Antibody variants against a haloacid dehalogenase-like hydrolase

The site on this Rubrobacteraceae haloacid dehalogenase-like hydrolase posed a problem of mixed chemistry. Its loops presented serines, acidic side chains and exposed backbone, which need polar partners when water is displaced, beside a helix bearing leucine and methionine. An antibody Fv had to cover both kinds of surface at once.

Target sequence: MNVFFDIQGTLVCGGRARPHVREVFETLTREGHRVYLWSSGGRAYANSAAALLGVEDLVLECFSKSSYLPVSVDFVVDDYPDLVAMHGGHTVPFFDGDPEDDGLLAALDAVRKAAANGYSPDG

Starting design: VH: EVQLVQSGAEVKKPGESLKISCKGSGYIVNNYFIGWVRQMPGKGLEWMGIINIYKGRTRYSPSFQGQVTISADKSITTAYLQWSSLKASDTAMYYCARGGFTNLFAYWGQGTLVTVSS VL: DIVMTQTPLSSPVTLGQPASISCRSSQSLLKKDGVTFLSWLQQRPGQPPRLLIYDASNRASGVPDRFSGSGAGTDFTLKISRVEAEDVGVYYCMQNHILSATFGGGTKVEIK

Predicted starting complex, target first:
């Protein structure tokens, strides 16, 4: 699946990374998923976040949430429930900087569950 | 380049059904929504709801939930707005508009005038 | 939920003079990533709305330099530096903060 991650409130809080970002992205890639970032702040912000998180080697491309996308949006990981409802995916709690946060591990489990159930981008 | 072409004007009686369309051309469905906006005669703009054409998922304004049906046919890049039973108060101009998450309504259709009178 | 209050209701302007339109939201439109979800639309007589400004201050493609947007948080302004005859119409502010939209009541710009 093409898995799209939001940045602010999902992967970072200010300058702090949410726990397990690299572990989750490595696991998704190993399991045959394609990892993308997207942001309402635009492509340049998303690229900077990938560098900050140390995951440039695992992210296939960064997009603006307003731009043309040359790939399907199969699964969204985001803290905005309405965006997730409109695309399909998993809503994570807003990341407030807690170093013991496990919200991305829950998102990984949700991707695995969707893949096991034959997740359809049409549904 | 993106264009939205709406179906033609409609003259209807109360109680009749109606389905109007909004066809996109030059249009990619991967991350764009089609929204519907009502403008009653001499009034401002009112958001009715949106649809992800690619996923078929919808979100309605609370004021319009249960009053209309928004649907799509992704194979022809077309969104629909439908009433099961029109009222005279449904007389308005209806616009479709397209945008992504941050630039909702960046592109607008030409409008469909719906007139409902006894 | 988000109420958009727009003033003035009508703005009669002499050709070539500036116009200024205010919009206030009931909640901050600033997103956590620094983006402000406020747009300005123009509706000329007998035409569909057209996007002028997005993210409070960014001109949409093809919009002349005489249009500028400013403001942050809850208070926003659209300025037309020199009004031309083609600028006659109704201007709306719009929020799209939560994947929905709320419009201001509109400001009619007309030549006096």
């Amino acid at each position: 699946m093409n898995v799209f991650f939001d940045i602010q409130g999902t992967l970072v809080c200010g300058g702090r990374a949410r726990p397990h970002v690299r572990e989750v992205f490595e696991t998704l890639t190993r399991e045959g998923h394609r990892v993308y970032l997207w942001s309402s702040g635009g492509r340049a912000y998303a690229n900077s976040a990938a560098a900050l998180l140390g995951v440039e080697d695992l992210v296939l491309e960064c997009f603006s949430k307003s731009s043309y996308l040359p790939v399907s949006v199969d699964f969204v990981v985001d803290d905005y429930p309405d965006l997730v409802a409109m695309h399909g995916g998993h809503t994570v709690p807003f990341f407030d900087g807690d170093p013991e946060d496990d919200g991305l591990l829950a998102a990984l489990d949700a991707v695995r569950k969707a893949a096991a159930n034959g997740y359809s981008p049409d549904g | 380049e993106v264009q939205l072409v709406q179906s033609g004007a409609e003259v209807k009686k109360p109680g009749e059904s109606l389905k109007i369309s909004c066809k996109g051309s030059g249009y990619i469905v991967n991350n764009y929504f089609i929204g519907w906006v009502r403008q009653m005669p001499g009034k401002g703009l009112e958001w009715m709801g949106i649809i992800n054409i690619y996923k078929g998922r919808t979100r309605y304004s609370p004021s319009f939930q249960g009053q209309v049906t928004i649907s799509a046919d992704k194979s022809i890049t077309t969104a629909y707005l439908q009433w099961s039973s029109l009222k005279a108060s449904d007389t308005a101009m209806y616009y479709c508009a397209r945008g992504g998450f941050t630039n909702l309504f960046a592109y607008w259709g030409q409008g469909t005038l719906v007139t409902v009178s006894s | 939920d988000i109420v958009m209050t727009q003033t003035p209701l009508s703005s009669p302007v002499t050709l070539g003079q500036p116009a200024s339109i205010s919009c206030r939201s009931s909640q901050s439109l600033l997103k956590k990533d620094g983006v402000t979800f406020l747009s300005w639309l123009q509706q000329r007589p007998g035409q569909p709305p057209r996007l002028l400004i997005y993210d409070a201050s960014n001109r949409a493609s093809g919009v002349p330099d005489r249009f500028s947007g400013s403001g942050a948080g809850t208070d926003f302004t659209l300025k037309i530096s020199r009004v031309e005859a083609e600028d006659v119409g109704v201007y709306y502010c719009m929020q799209n903060h939560i994947l929905s939209a709320t419009f201001g009541g509109g400001t009619k710009v007309e030549i006096k």

Every structure and binding outcome here was computed, and none came from measurement. Numbering runs sequentially along each chain, without an antibody numbering scheme. Binder residues are marked heavy or light. Each candidate was made from and compared with the working design, meaning the best variant up to that point.

1. The heavy Gly100Glu/light Asp33Tyr candidate was predicted to bind far less strongly than the starting design. Heavy Gly100, in CDR-H3, had grazed target Lys65 and Ser66, while light Asp33, in CDR-L1, had rested against target Gln8 and hydrogen-bonded to Ser40. The candidate could not be placed reliably, so its contacts were unknown. Either larger side chain may have crowded the interface, and neither was kept.

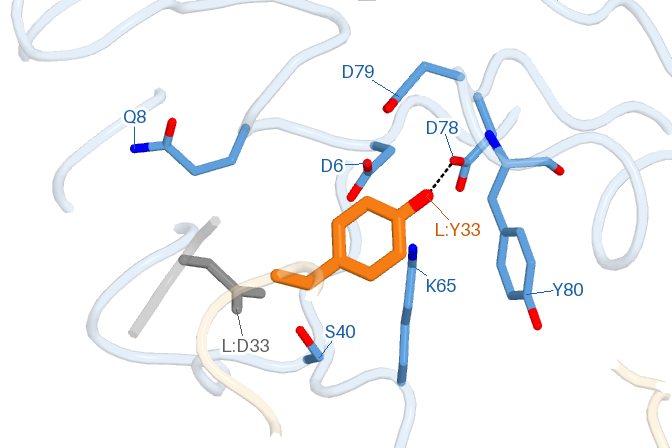
Light Asp33Tyr, with the old side chain gray, the new one orange and target residues, including Gln8 and Ser40, blue. Each close-up shows one of several predicted models, with close polar atoms joined by dashes; only those that persist from model to model count as bonds in the text.

2. With heavy Asn31Asp/Arg57Ile installed, the antibody was expected to be a far inferior binder. Heavy Asn31, in CDR-H1, had bonded to the backbone of target Ser67. Heavy Arg57, in CDR-H2, had bonded to the target backbone at Ala85 and Gly123 while lying against Met86 and His87. No dependable complex emerged. Both replacements removed side-chain hydrogen-bond donors, a plausible cost opposite backbone carbonyls, and the starting design stayed.

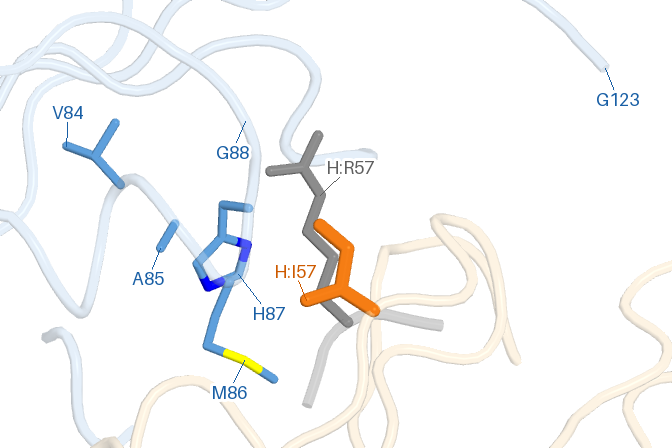
Heavy Arg57Ile with target Ala85, Met86, His87 and Gly123.

3. Heavy Val29Ser/light Asp33Glu likely favored complex formation, as modelled. Heavy Val29 had made no consistent contact, whereas the serine met target Tyr68 and bonded to the backbone of Leu69. Light Glu33, one methylene longer than aspartate, kept the contacts with target Gln8 and Ser40 and reached Gly41 and Tyr45, although it approached the like charge of Asp6. Heavy Asn31 gained a bond to the backbone of target Lys65, and light Phe37 left target Ser40. Either replacement could have supplied the gain, and both entered the working design.

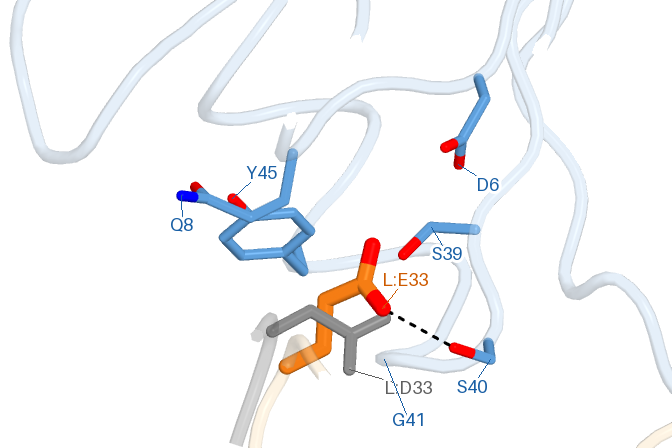
Light Asp33Glu with target Asp6, Gln8, Ser40, Gly41 and Tyr45.

4. According to the prediction, heavy Tyr27Arg/Arg57Leu made the binder worse at holding the target. Heavy Arg27 still lay against target Tyr68 but lacked the tyrosine's hydrogen bond to it. Heavy Leu57 likewise covered target Met86 and His87 but could not bond to Ala85 or Gly123. Packing alone apparently did not make up for the polar contacts, and the pair was dropped.

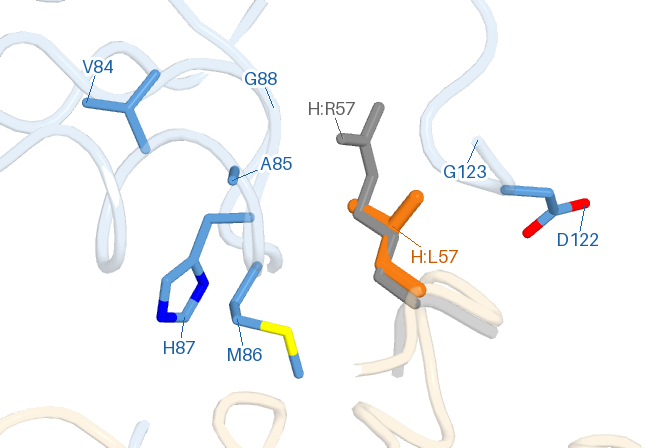
Heavy Arg57Leu beside target Ala85, Met86, His87 and Gly123.

5. Once heavy Asn31Asp/light Ile98Arg was introduced, the modelled interaction weakened. Heavy Asp31 touched target Val73 and His87, giving up the asparagine's contact with target Leu69 and its bond to the Lys65 backbone. Light Arg98, in CDR-L3, kept contact with target Asp82 and added Tyr80, but formed no salt bridge. The missing donor at heavy position 31 was again a possible cause. Neither replacement was retained.

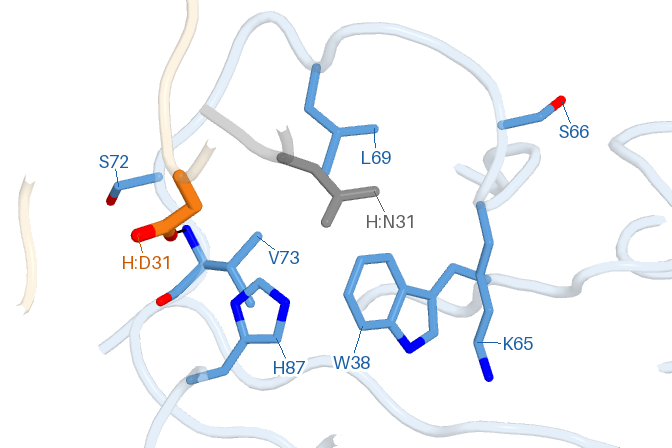
Heavy Asn31Asp among target Lys65, Leu69, Val73 and His87.

6. For heavy Lys55Val/Arg59His, the computed result was much weaker binding. In CDR-H2, heavy Lys55 had bonded to the target backbone at Val73 and Pro121, and heavy Arg59 had formed a salt bridge with target Asp82. The candidate had no trustworthy binding geometry. Its shorter, largely uncharged side chains probably could not supply those interactions, and the working design stood.

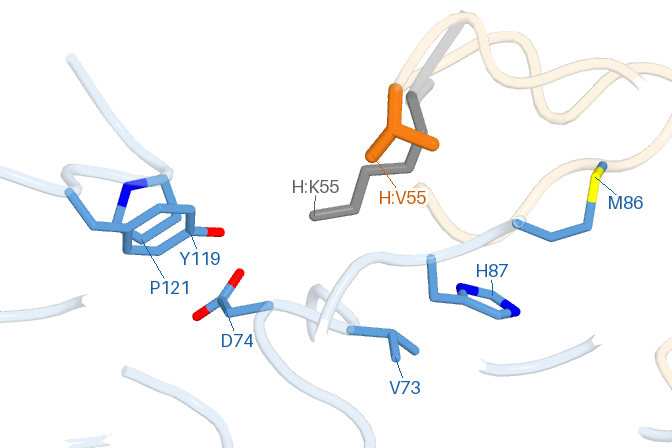
Heavy Lys55Val with target Val73, Asp74 and Pro121.

7. The heavy Ile51Val/Asn52Tyr candidate was predicted to bind far less strongly than the working design. Heavy Ile51 had only brushed target Met86, whereas heavy Asn52 had bonded to that residue's backbone. The new arrangement was too uncertain to interpret. A bulky ring in place of a compact amide seemed the likelier difficulty, though the replacements were not separated. Both were discarded.

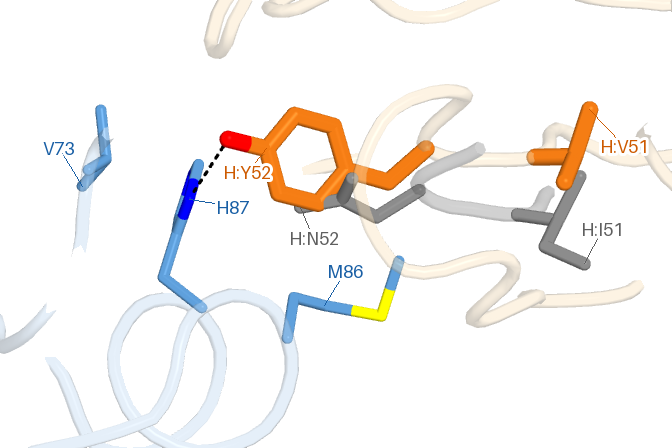
Heavy Ile51Val/Asn52Tyr with target Val73, Met86 and His87.

8. With light Glu33Asp/Ile98Thr installed, the antibody was expected to be a roughly equivalent binder. Light Asp33 kept the hydrogen bond to target Ser40, shedding both the wider packing and the close approach to target Asp6. Light Thr98 exchanged contact with target Asp82 for a bond from its own backbone to target Tyr80. The tie hinted that heavy Ser29 had mattered more in candidate 3, although compensation by the threonine was possible. The working design kept light Glu33 and Ile98.

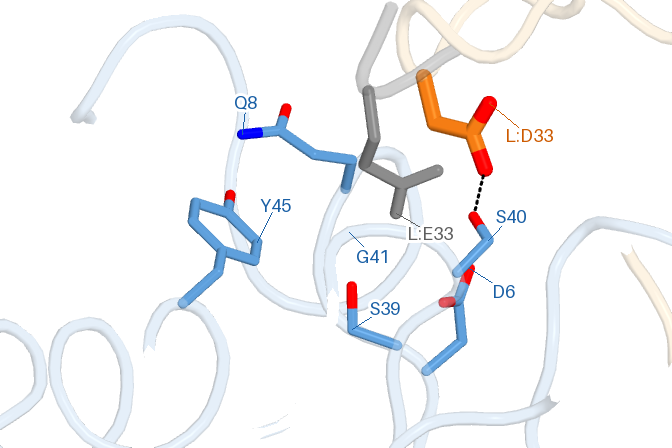
Light Glu33Asp with target Asp6, Gln8, Ser40 and Tyr45.

9. Heavy Arg57Tyr/light Ile98Leu likely disfavored complex formation, and by a large predicted margin. Heavy Arg57 had bonded to the target backbone at Ala85 and Gly123, and light Ile98 had leaned on target Asp82. No reliable placement showed what succeeded those contacts. A rigid ring may have been a poor substitute for arginine's flexible reach, though the leucine could also have contributed. Neither was carried forward.

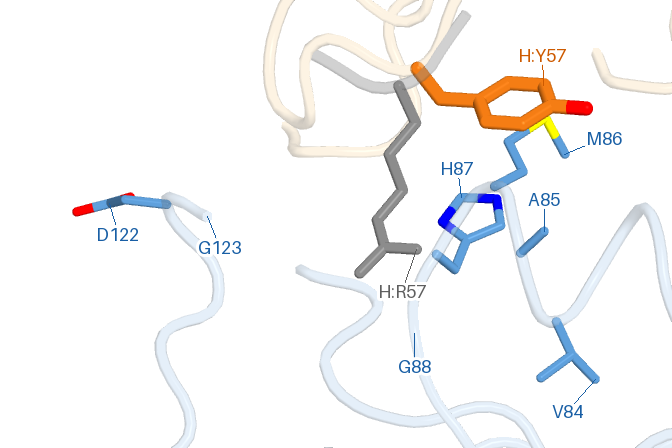
Heavy Arg57Tyr near target Ala85, Met86, His87 and Gly123.

10. According to the prediction, heavy Phe101Gln/light Val35Thr made the binder about as good at holding the target. Heavy Phe101 had contacted target Ser40, Lys65, Tyr80 and Leu83, with its backbone bonded to Ser66. The glutamine retained target Lys65 and Leu83, reached Trp38 and hydrogen-bonded to His87. Light Thr35 only skimmed target Ser40, where valine had packed. Gains and losses appeared to balance, and the working design was unchanged.

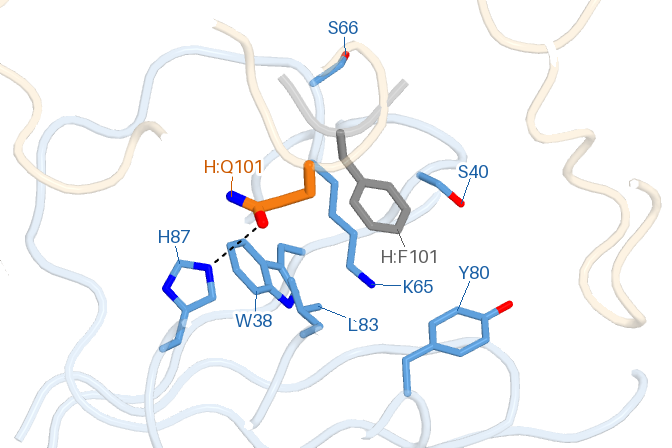
Heavy Phe101Gln among target Trp38, Lys65, Tyr80, Leu83 and His87.

11. Once heavy Tyr27Met/Arg57Asn was introduced, the computed interaction weakened. Heavy Met27 lost the tyrosine's packing and hydrogen bond with target Tyr68. Heavy Asn57 still bonded to target Ala85 and touched Met86, but no longer engaged His87 or Gly123. A short donor thus seemed to do only part of arginine's job, although the loss at target Tyr68 could equally have mattered. The pair was set aside.

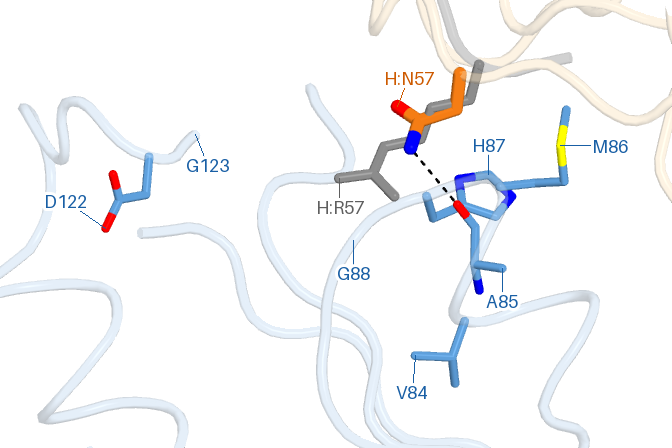
Heavy Arg57Asn with target Ala85, Met86, His87 and Gly123.

12. For heavy Arg57Leu/Gly100Gln, the computed result was weaker binding. Heavy Gln100 settled against target Ser66, which glycine had scarcely reached. Heavy Leu57 again preserved packing while forfeiting the bonds to the target backbone, and heavy Phe101 lost target Tyr80. The resemblance to candidate 4 pointed toward the shared leucine without isolating it. Neither replacement was kept.

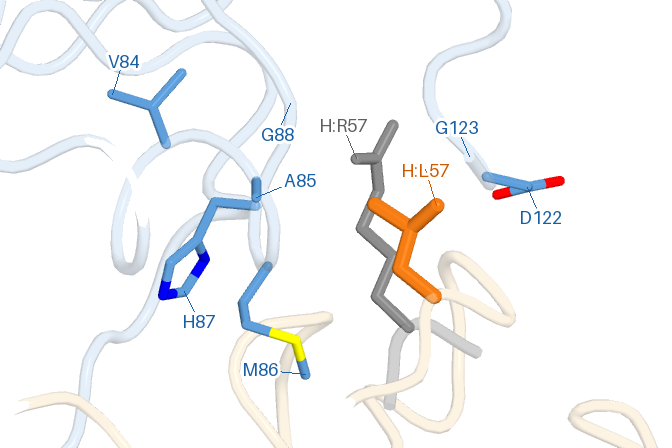
Heavy Arg57Leu with target Val84 through Gly88, Asp122 and Gly123.

13. The heavy Ile28Trp/Ala106Glu candidate was predicted to bind more strongly than the working design. Heavy position 28 only grazed target Tyr68 before and after, and heavy position 106 had no consistent partner in either form. Elsewhere, heavy Ile50 gained contact with target Met86, while heavy Asn30 and Lys55 lost bonds to the target backbone. These contacts did not explain the improvement. Both replacements joined the working design.

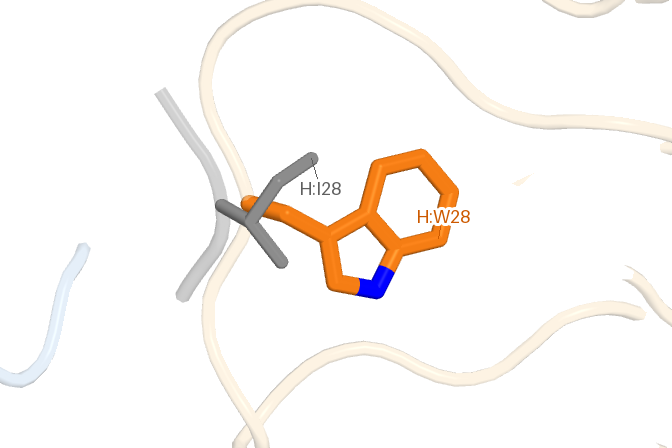
Heavy Ile28Trp, with no target residue close enough to be drawn.

14. With heavy Asn30Glu/Gly100Pro installed, the antibody was expected to be a superior binder. Heavy Glu30 gave up a bond to the backbone of target Val73 and kept only a faint contact with Ser72. Heavy Pro100 pressed against target Ser66 and Tyr68, where glycine had offered little. Heavy Glu106 now hydrogen-bonded to target Tyr68, light Phe37 regained target Ser40, and the light Leu99 backbone bonded to target Tyr80, although heavy Phe101 lost target Ser40 and Leu83. Proline may have stiffened CDR-H3 in a suitable shape, but its share was not isolated. Both replacements were kept.

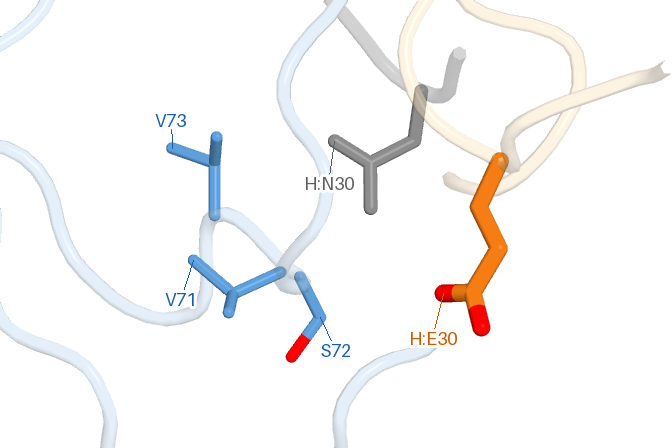
Heavy Asn30Glu with target Val71, Ser72 and Val73.

Candidate 14 was the best overall, carrying heavy Ile28Trp/Val29Ser/Asn30Glu/Gly100Pro/Ala106Glu and light Asp33Glu. Its interface was modelled with confidence, and its predicted binding was far better than that of the starting design.

Final design: VH: EVQLVQSGAEVKKPGESLKISCKGSGYWSENYFIGWVRQMPGKGLEWMGIINIYKGRTRYSPSFQGQVTISADKSITTAYLQWSSLKASDTAMYYCARGPFTNLFEYWGQGTLVTVSS VL: DIVMTQTPLSSPVTLGQPASISCRSSQSLLKKEGVTFLSWLQQRPGQPPRLLIYDASNRASGVPDRFSGSGAGTDFTLKISRVEAEDVGVYYCMQNHILSATFGGGTKVEIK

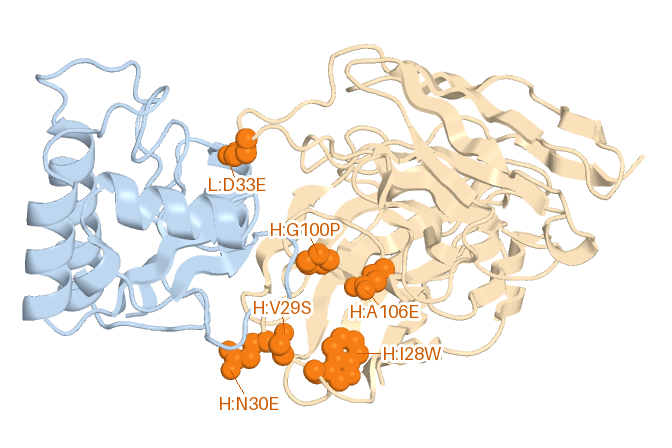
The whole final complex, with the target pale blue, the binder pale orange and side chains that differ from the start as orange spheres.

The predictions favored hydrogen-bond donors facing the target's exposed backbone: compact asparagines at heavy 31 and 52, and long, positively charged side chains at heavy 55 and 57. Heavy Arg59 and light Lys32 supplied salt bridges to target Asp82 and Asp79, respectively. Nonpolar heavy Phe33 and Ile50 covered target Met86, and light Leu99 covered target Leu83. The favored design also surrounded target Tyr68 with heavy Tyr32, Arg98, Pro100 and Tyr107, with heavy Glu106 as its polar partner.

There appeared to be room for either acidic residue at light 33, and for phenylalanine or glutamine at heavy 101. The predictions argued most consistently against replacing heavy Arg57. They also disfavored candidates with aspartate at heavy 31, tyrosine at heavy 52 or light 33, glutamate at heavy 100, or the loss of heavy Tyr27 or the heavy Lys55 and Arg59 pair. Because replacements always came in pairs, each preference at a single position remained an inference.